User: Which surface does this antibody Fv cover on its target, an OmpR family DNA-binding response regulator from Pedobacter?

Target: MKYKKILVCDDDQGILEMLELLLEDDGYEVVLEPNSVNALKTIEREAPDLILLDIWMPMISGDQILRSLRDNRKTSSTPVLMYSASTDGKSIAESCGADSYISKPFDLTVLLDKIEELLQA

Starting Fv: VH: EVQLVESGAEVKKPGSSVKVSCKASGDSFDTSIFSWVRQAPGQGLEWMGGIFPYADLTNYAQKFQGRVTITADESTSTAYMELSSLRSEDTAVYYCARATEEEVEDSDTPEFMLVWGQGTTVTVSS VL: QSALTQPASVSGSLGQSVTISCTGSSSDVRFPEYASWYQQHPGKAPNLMIYDKNRLSGVSNRFSGSKSGNTASLTISGLQAEDEADYYCSSYFDSGNMVFGGGTKLTVL

The predicted pose of the binder on its target:
Amino acid sequence: MKYKKILVCDDDQGILEMLELLLEDDGYEVVLEPNSVNALKTIEREAPDLILLDIWMPMISGDQILRSLRDNRKTSSTPVLMYSASTDGKSIAESCGADSYISKPFDLTVLLDKIEELLQA
Amino acid sequence: EVQLVESGAEVKKPGSSVKVSCKASGDSFDTSIFSWVRQAPGQGLEWMGGIFPYADLTNYAQKFQGRVTITADESTSTAYMELSSLRSEDTAVYYCARATEEEVEDSDTPEFMLVWGQGTTVTVSS
Amino acid sequence: QSALTQPASVSGSLGQSVTISCTGSSSDVRFPEYASWYQQHPGKAPNLMIYDKNRLSGVSNRFSGSKSGNTASLTISGLQAEDEADYYCSSYFDSGNMVFGGGTKLTVL
Repeated sequence: MKYKKILVCDDDQGILEMLELLLEDDGYEVVLEPNSVNALKTIEREAPDLILLDIWMPMISGDQILRSLRDNRKTSSTPVLMYSASTDGKSIAESCGADSYISKPFDLTVLLDKIEELLQA
Repeated sequence: EVQLVESGAEVKKPGSSVKVSCKASGDSFDTSIFSWVRQAPGQGLEWMGGIFPYADLTNYAQKFQGRVTITADESTSTAYMELSSLRSEDTAVYYCARATEEEVEDSDTPEFMLVWGQGTTVTVSS
Repeated sequence: QSALTQPASVSGSLGQSVTISCTGSSSDVRFPEYASWYQQHPGKAPNLMIYDKNRLSGVSNRFSGSKSGNTASLTISGLQAEDEADYYCSSYFDSGNMVFGGGTKLTVL
């Protein structure tokens, strides 16, 4: 169970570092992707069991990334938990096919619970 | 070191189409963002649209929706912009621009880079 | 008509500071996030100076960006003759769409 690979795509270095520590302490293998333009290539290479995806990033937004993931048969079923500080974040996440959503600032216990739920499916 | 070379100047009649090419050098073509920006004589910059080649993701400015098509050919490292139903007000310089994040040898943080082509003058007259 | 409003011109004397404003509409929920500033000299392609609040590598520390409310600002301190150019702000209208301001001509007196 704790050999699951989680990829985090977010341009905020502080969030990346915090999530890496949190998830590794909980026994997950973590891959960080700070560059939105590299996300699709890194996901294809790493084949993660779950993706944490920020919506608002420079260059390419998280909703564009997720739409592309859903159009690719290799990644179309990969669980994706989106997150955002935007008031529109939940509706955006639903429209592009996210499996779950959490708003920033998020409770880390709630985040871990959602991750565990997604990985059980 | 990274360069963008656009195709040569064009003179077109109203109602026709133009296709401008933008050849990129260097690595990472598919993970770059290519944008097309035009500038009519004496006027400001106007974003037309862009493409992310890796996923073939395109976005178009509302003003050009239906008249512009942006594509990319990874095998030749070339981006294209085609504008149809040309009018005299489409007379402008058409720039391509390439945005990337590149690794820097003495830094742990990638550097954002933006490179412009030289511009392609398109003149629409009867 | 641009959704980003800039003054048509500003001027300043050598060695002084100027600020160029860029104001978005209240319906643009992402402005001024990722607002950027370009410098363009006559006959040349634009050059990106500021991406979000950060100067690009090689850009003088005399150029700085700031944000407040619906406004992004470019401040140029210690004005030099070569700063005379057109300046454009840009930002995103929605996911993946971009817009430029109308441009500001800076004259150095």

Reply: It covers a largely hydrophobic loop, target Trp56 to Ile60, and nearby helices bearing Val37, Lys41 and Gln64. Structures and outcomes alike are computed, with nothing measured in a lab. Binder residues are marked VH or VL, and numbering is sequential along each chain.

User: What does VH Asp30Leu do?

Reply: It is predicted to be harmless. The salt bridge to target Lys41 disappears and leucine finds no lasting partner, though VL Tyr34 and Tyr92 gain contacts. The bridge seems dispensable. The parent sequence, meaning the best design so far, stays unchanged.

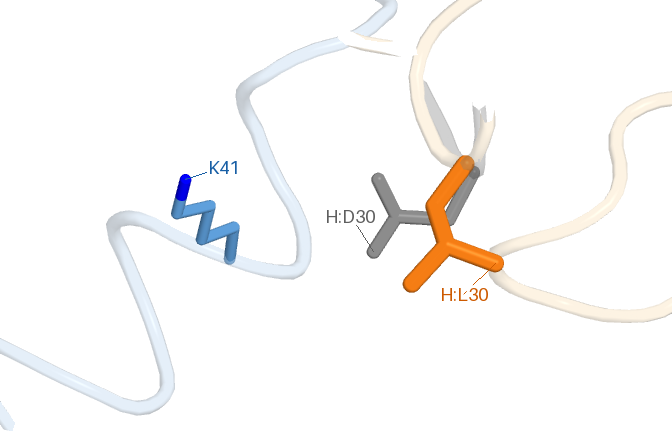
VH Asp30Leu beside target Lys41, with the old side chain gray, the new one orange and target residues blue. The close-ups each come from a single predicted structure, whose polar contacts are dashed; the discussion ignores those that don't recur across predictions.

User: And VH Phe52Val?

Reply: This mutant scores below the parent sequence. Phenylalanine rests against target Val37 and Ile60, whereas valine only grazes Ile60, and the binder shifts. Valine may be too short for this hydrophobic patch.

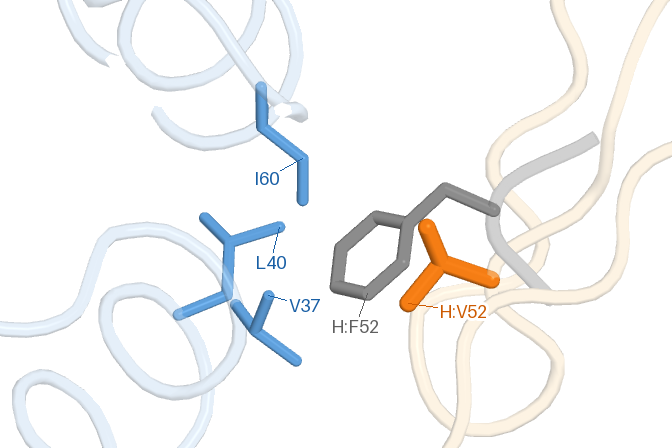
VH Phe52Val with target Val37, Leu40 and Ile60.

User: What about VL Gly96Ser?

Reply: It is predicted to boost binding and joins the parent sequence. Glycine has no stable target contact, and serine just brushes target Gln64, too little to explain the gain. Replacing flexible glycine might steady CDR-L3.

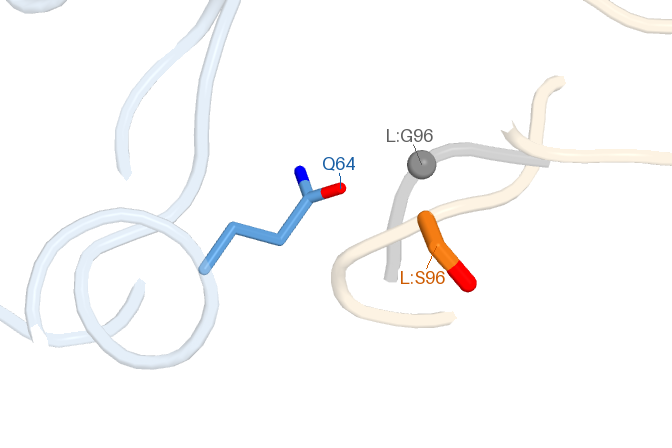
VL Gly96Ser with target Gln64.

User: How does VH Glu105Gly fare?

Reply: It scores level with the parent sequence and is not kept. Neither residue at this CDR-H3 position holds on to the target.

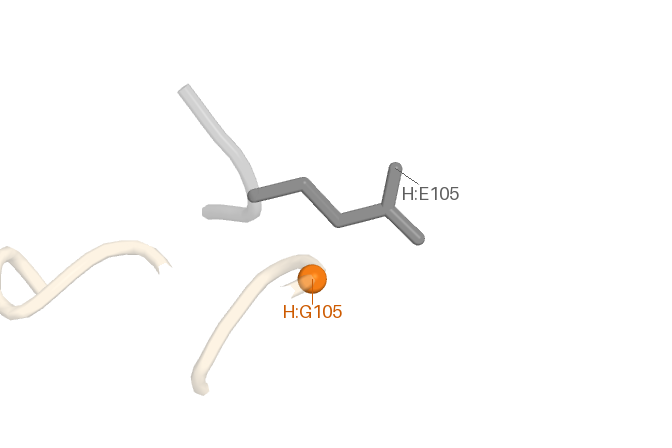
VH Glu105Gly, with no target residue close enough to draw.

User: Suppose VH Thr31Ser, VH Ile33Val and VL Tyr34Asn come together?

Reply: The combination is computed to be neutral and is left behind. VH position 31 trades contact with target Lys41 for a light touch on Val37, while VH Val33 preserves the packing against target Met59 and Ile60. VL Asn34 loses tyrosine's hydrogen bond to target Asp11 and its contacts with Trp56 and Pro58. A new contact between VH Leu57 and target Gln64 may partly compensate.

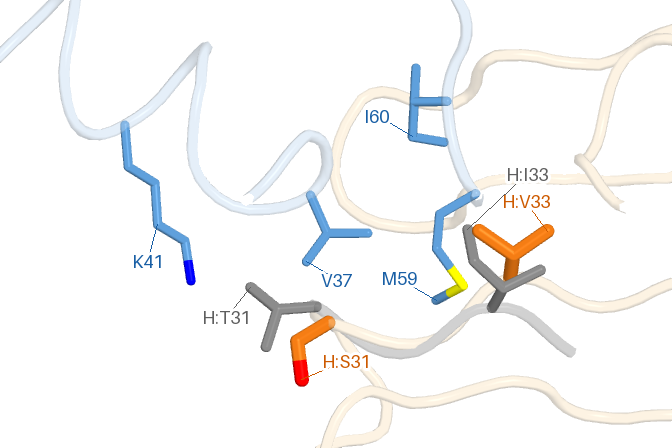
VH Ile33Val and Thr31Ser with target Val37, Lys41, Met59 and Ile60.

User: What happens with VH Ala99Tyr?

Reply: The substitution is predicted to be harmful. Both residues lie against target Met59, so the contacts offer no explanation, although the ring may be too bulky here.

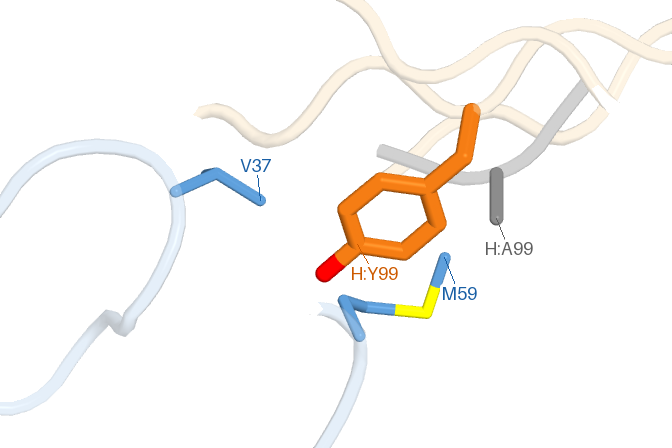
VH Ala99Tyr with target Val37 and Met59.

User: And VH Tyr54His, VH Asn59Asp and VL Asp94Glu?

Reply: Together they are computed to be unfavorable. VH His54 still meets target Lys41 but loses Leu40, and VH Asp59 gives up the hydrogen bond to target Gln64. New contacts, including VL Glu94 against target Met59, apparently fall short of compensating, but no single substitution can be blamed.

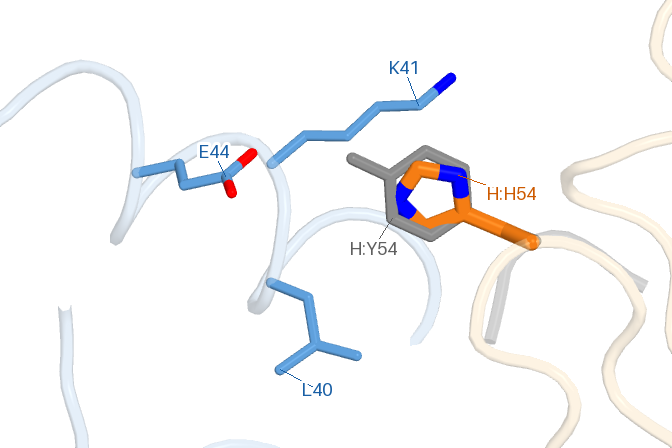
VH Tyr54His with target Leu40, Lys41 and Glu44.

User: What of VH Phe52Gly, VH Glu101Ser and VL Val29Pro?

Reply: This set is predicted to diminish binding. Glycine removes the ring that covers target Val37 and Ile60, a plausible cost given the valine result. VH Ser101 turns a faint contact with target Asn35 into a hydrogen bond, while VL position 29 merely skims target Asp88 instead of Ser86.

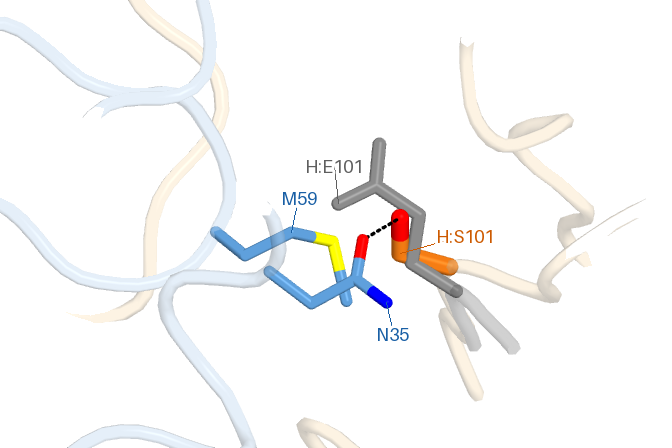
VH Glu101Ser with target Asn35 and Met59.

User: How about Phe52Leu, Leu57Ile and Ser107Tyr, all in VH?

Reply: The mutant scores above the parent sequence and replaces it. VH Leu52 lets go of target Val37 but holds Ile60. VH Ile57 settles against target Ile60 and Gln64, which leucine only grazes, and VL Tyr92 picks up target Met59. VH position 107 has no lasting contact either way. A closer fit around target Ile60 may be the reason, though the credit cannot be divided.

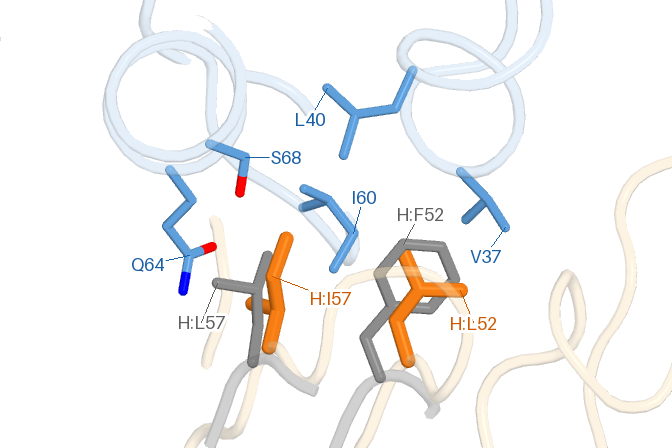
VH Leu57Ile and Phe52Leu with target Val37, Leu40, Ile60, Gln64 and Ser68.

User: What follows from VH Thr31Asp, Pro110Leu and Glu111Ser?

Reply: They are predicted to be harmless, but are not carried forward. VH Asp31 adds a salt bridge to the existing contact with target Lys41, VH Ser111 newly reaches target Met59, and VH position 110 stays unengaged. Meanwhile, the hydrogen bond from VH Tyr54 moves from target Glu44 to the Val37 backbone. Gains and losses may cancel.

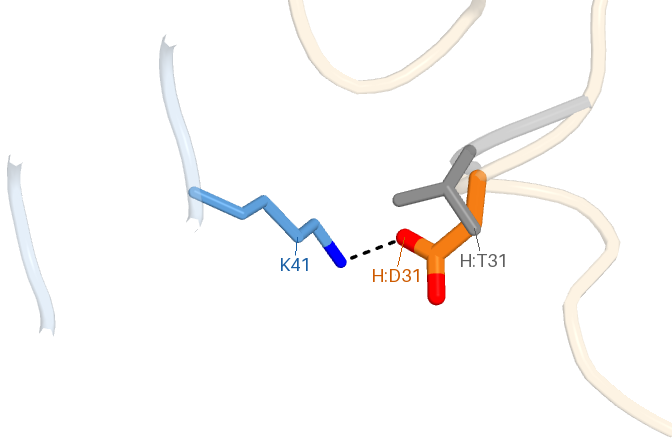
VH Thr31Asp with target Lys41.

User: And VL Arg30Leu?

Reply: It is computed to be unfavorable. Leucine lies against target Trp56 as arginine does, but VL Tyr34 and Tyr92 lose that ring, even as VL Val29 gains it. Arginine's long, flat-tipped side chain may hold the tryptophan where the tyrosines can reach it.

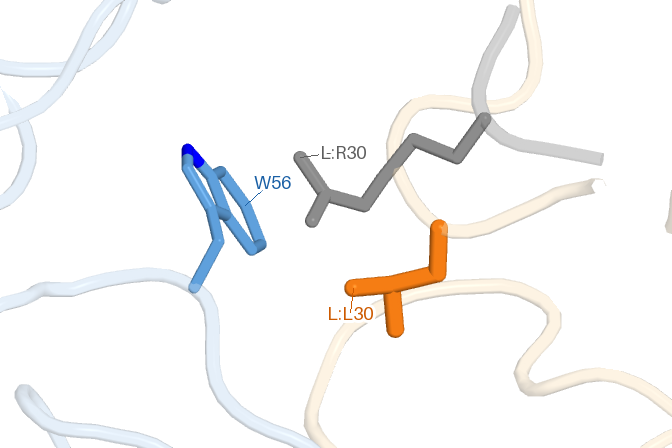
VL Arg30Leu with target Trp56.

User: What do VH Phe112Val, VL Val29Pro and VL Ser95Asn do?

Reply: They are predicted to diminish binding. VH Val112 loses phenylalanine's contact with target Met59. VL Ser95 hydrogen-bonds to the backbone of target Met57 and, through its own backbone, to that of Met59, whereas asparagine only brushes target Trp56, Ser61 and Asp63. Either loss could matter. VL position 29 has no regular partner before or after.

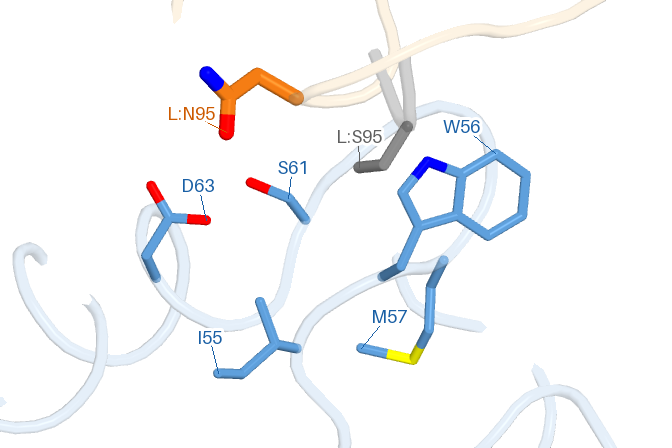
VL Ser95Asn with target Ile55, Trp56, Met57, Ser61 and Asp63.

User: How do VH Leu52Ile, VH Ile57Val and VL Ser95Lys compare?

Reply: This mutant scores far below the parent sequence. VH Ile52 keeps target Ile60, but VH Val57 loses it and retains only Gln64. VL Lys95 forfeits the bonds to the target backbone and scarcely reaches Asp63, and the binder shifts. Loosening both holds on the loop may explain the large drop.

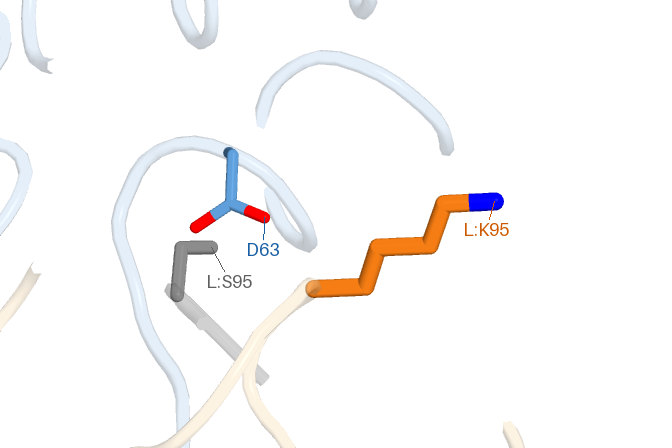
VL Ser95Lys near target Asp63, with the old binder laid onto the new pose.

User: And VH Asp30Ser, VH Met113Glu and VL Ser95Asn?

Reply: The combination is predicted to be harmful. VL Asn95 exchanges serine's backbone bonds for a hydrogen bond to target Asp63. VH Ser30 loses the salt bridge to target Lys41, a loss tolerated earlier with leucine. That casts suspicion on VL position 95, although VH position 113, off the interface before and after, could act indirectly.

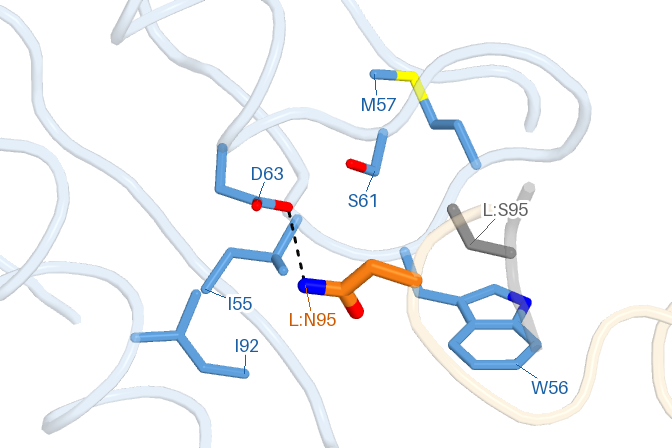
VL Ser95Asn with target Ile55, Trp56, Met57, Ser61, Asp63 and Ile92.

User: What about VL Asp94Asn?

Reply: It is computed to be neutral, so the parent sequence stands. Both side chains just skim target Trp56, suggesting that the charge matters little.

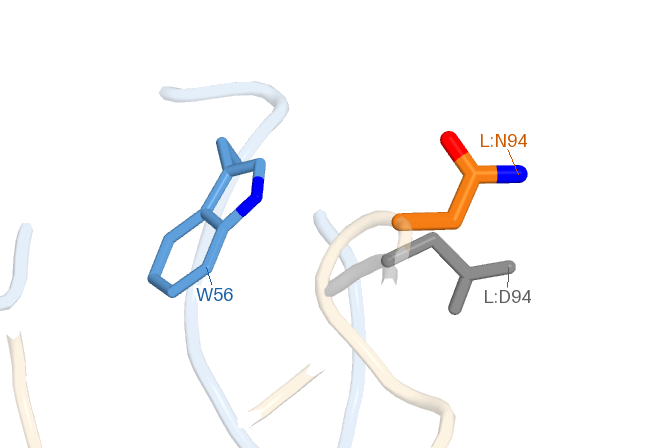
VL Asp94Asn with target Trp56.

User: And VL Ala35Val?

Reply: The substitution is predicted to be harmless and is not adopted. Neither residue engages the target. VL Arg30 gains a salt bridge to target Asp11, and VL Tyr34 leans on the same aspartate, without evident benefit.

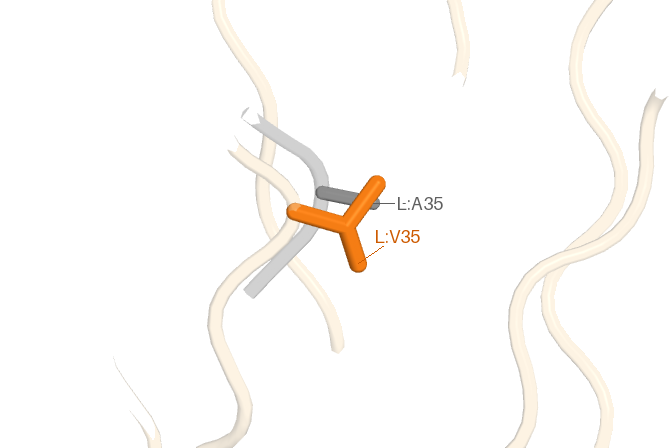
VL Ala35Val, with no target residue near enough to show.

User: How does VL Tyr92Val fare?

Reply: It scores about even with the parent sequence, which is retained. Valine keeps target Trp56 and Pro58 but loses Met59. The binder shifts and VH Tyr107 reaches target Gln13, Glu17 and Glu20, possibly offsetting that loss.

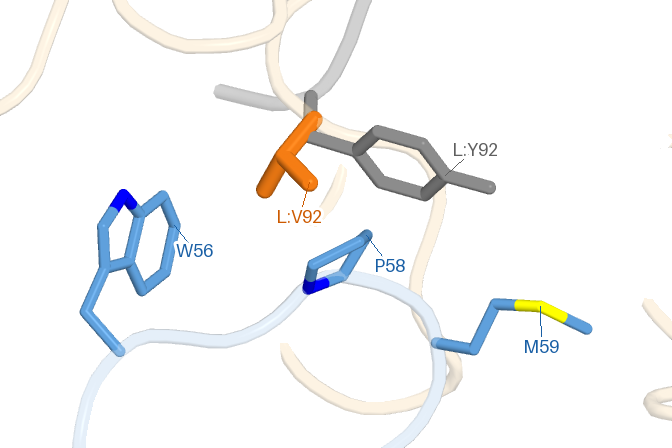
VL Tyr92Val with target Trp56, Pro58 and Met59.

User: Which design is best overall?

Reply: The one carrying VL Gly96Ser with VH Phe52Leu, Leu57Ile and Ser107Tyr. It scores far above the start, and its interface is predicted with confidence.

Final Fv: VH: EVQLVESGAEVKKPGSSVKVSCKASGDSFDTSIFSWVRQAPGQGLEWMGGILPYADITNYAQKFQGRVTITADESTSTAYMELSSLRSEDTAVYYCARATEEEVEDYDTPEFMLVWGQGTTVTVSS VL: QSALTQPASVSGSLGQSVTISCTGSSSDVRFPEYASWYQQHPGKAPNLMIYDKNRLSGVSNRFSGSKSGNTASLTISGLQAEDEADYYCSSYFDSSNMVFGGGTKLTVL

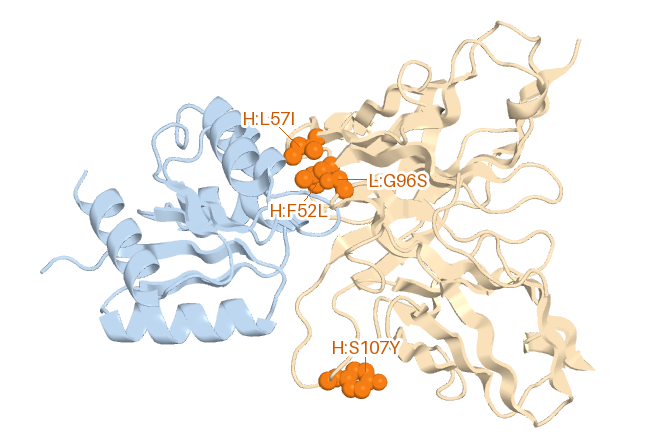
The final complex, with the target pale blue, the binder pale orange and side chains that differ from the start as orange spheres.

User: So what does this target want from a binder?

Reply: The predictions favor close hydrophobic packing along its loop, supported by hydrogen bonds. Aliphatic VH Ile33, Leu52 and Ile57 surround target Ile60, aromatic VH Phe112 meets target Met59, and VL Arg30 suits target Trp56 better than leucine does. Small, polar VL Ser95 bonds to the loop's backbone, and serine is preferred to glycine at VL position 96. On the helices, VH Tyr54 spans target Leu40, Lys41 and Glu44, while VH Asn59 bonds to target Gln64.

The predictions disfavor valine at VH position 52 and tyrosine at VH position 99. Every mutant replacing VL Ser95 or VH Tyr54, Asn59 or Phe112 also scores lower, though always alongside other substitutions. Extra salt bridges bring no clear predicted gain, so the fit around the loop appears to deserve priority.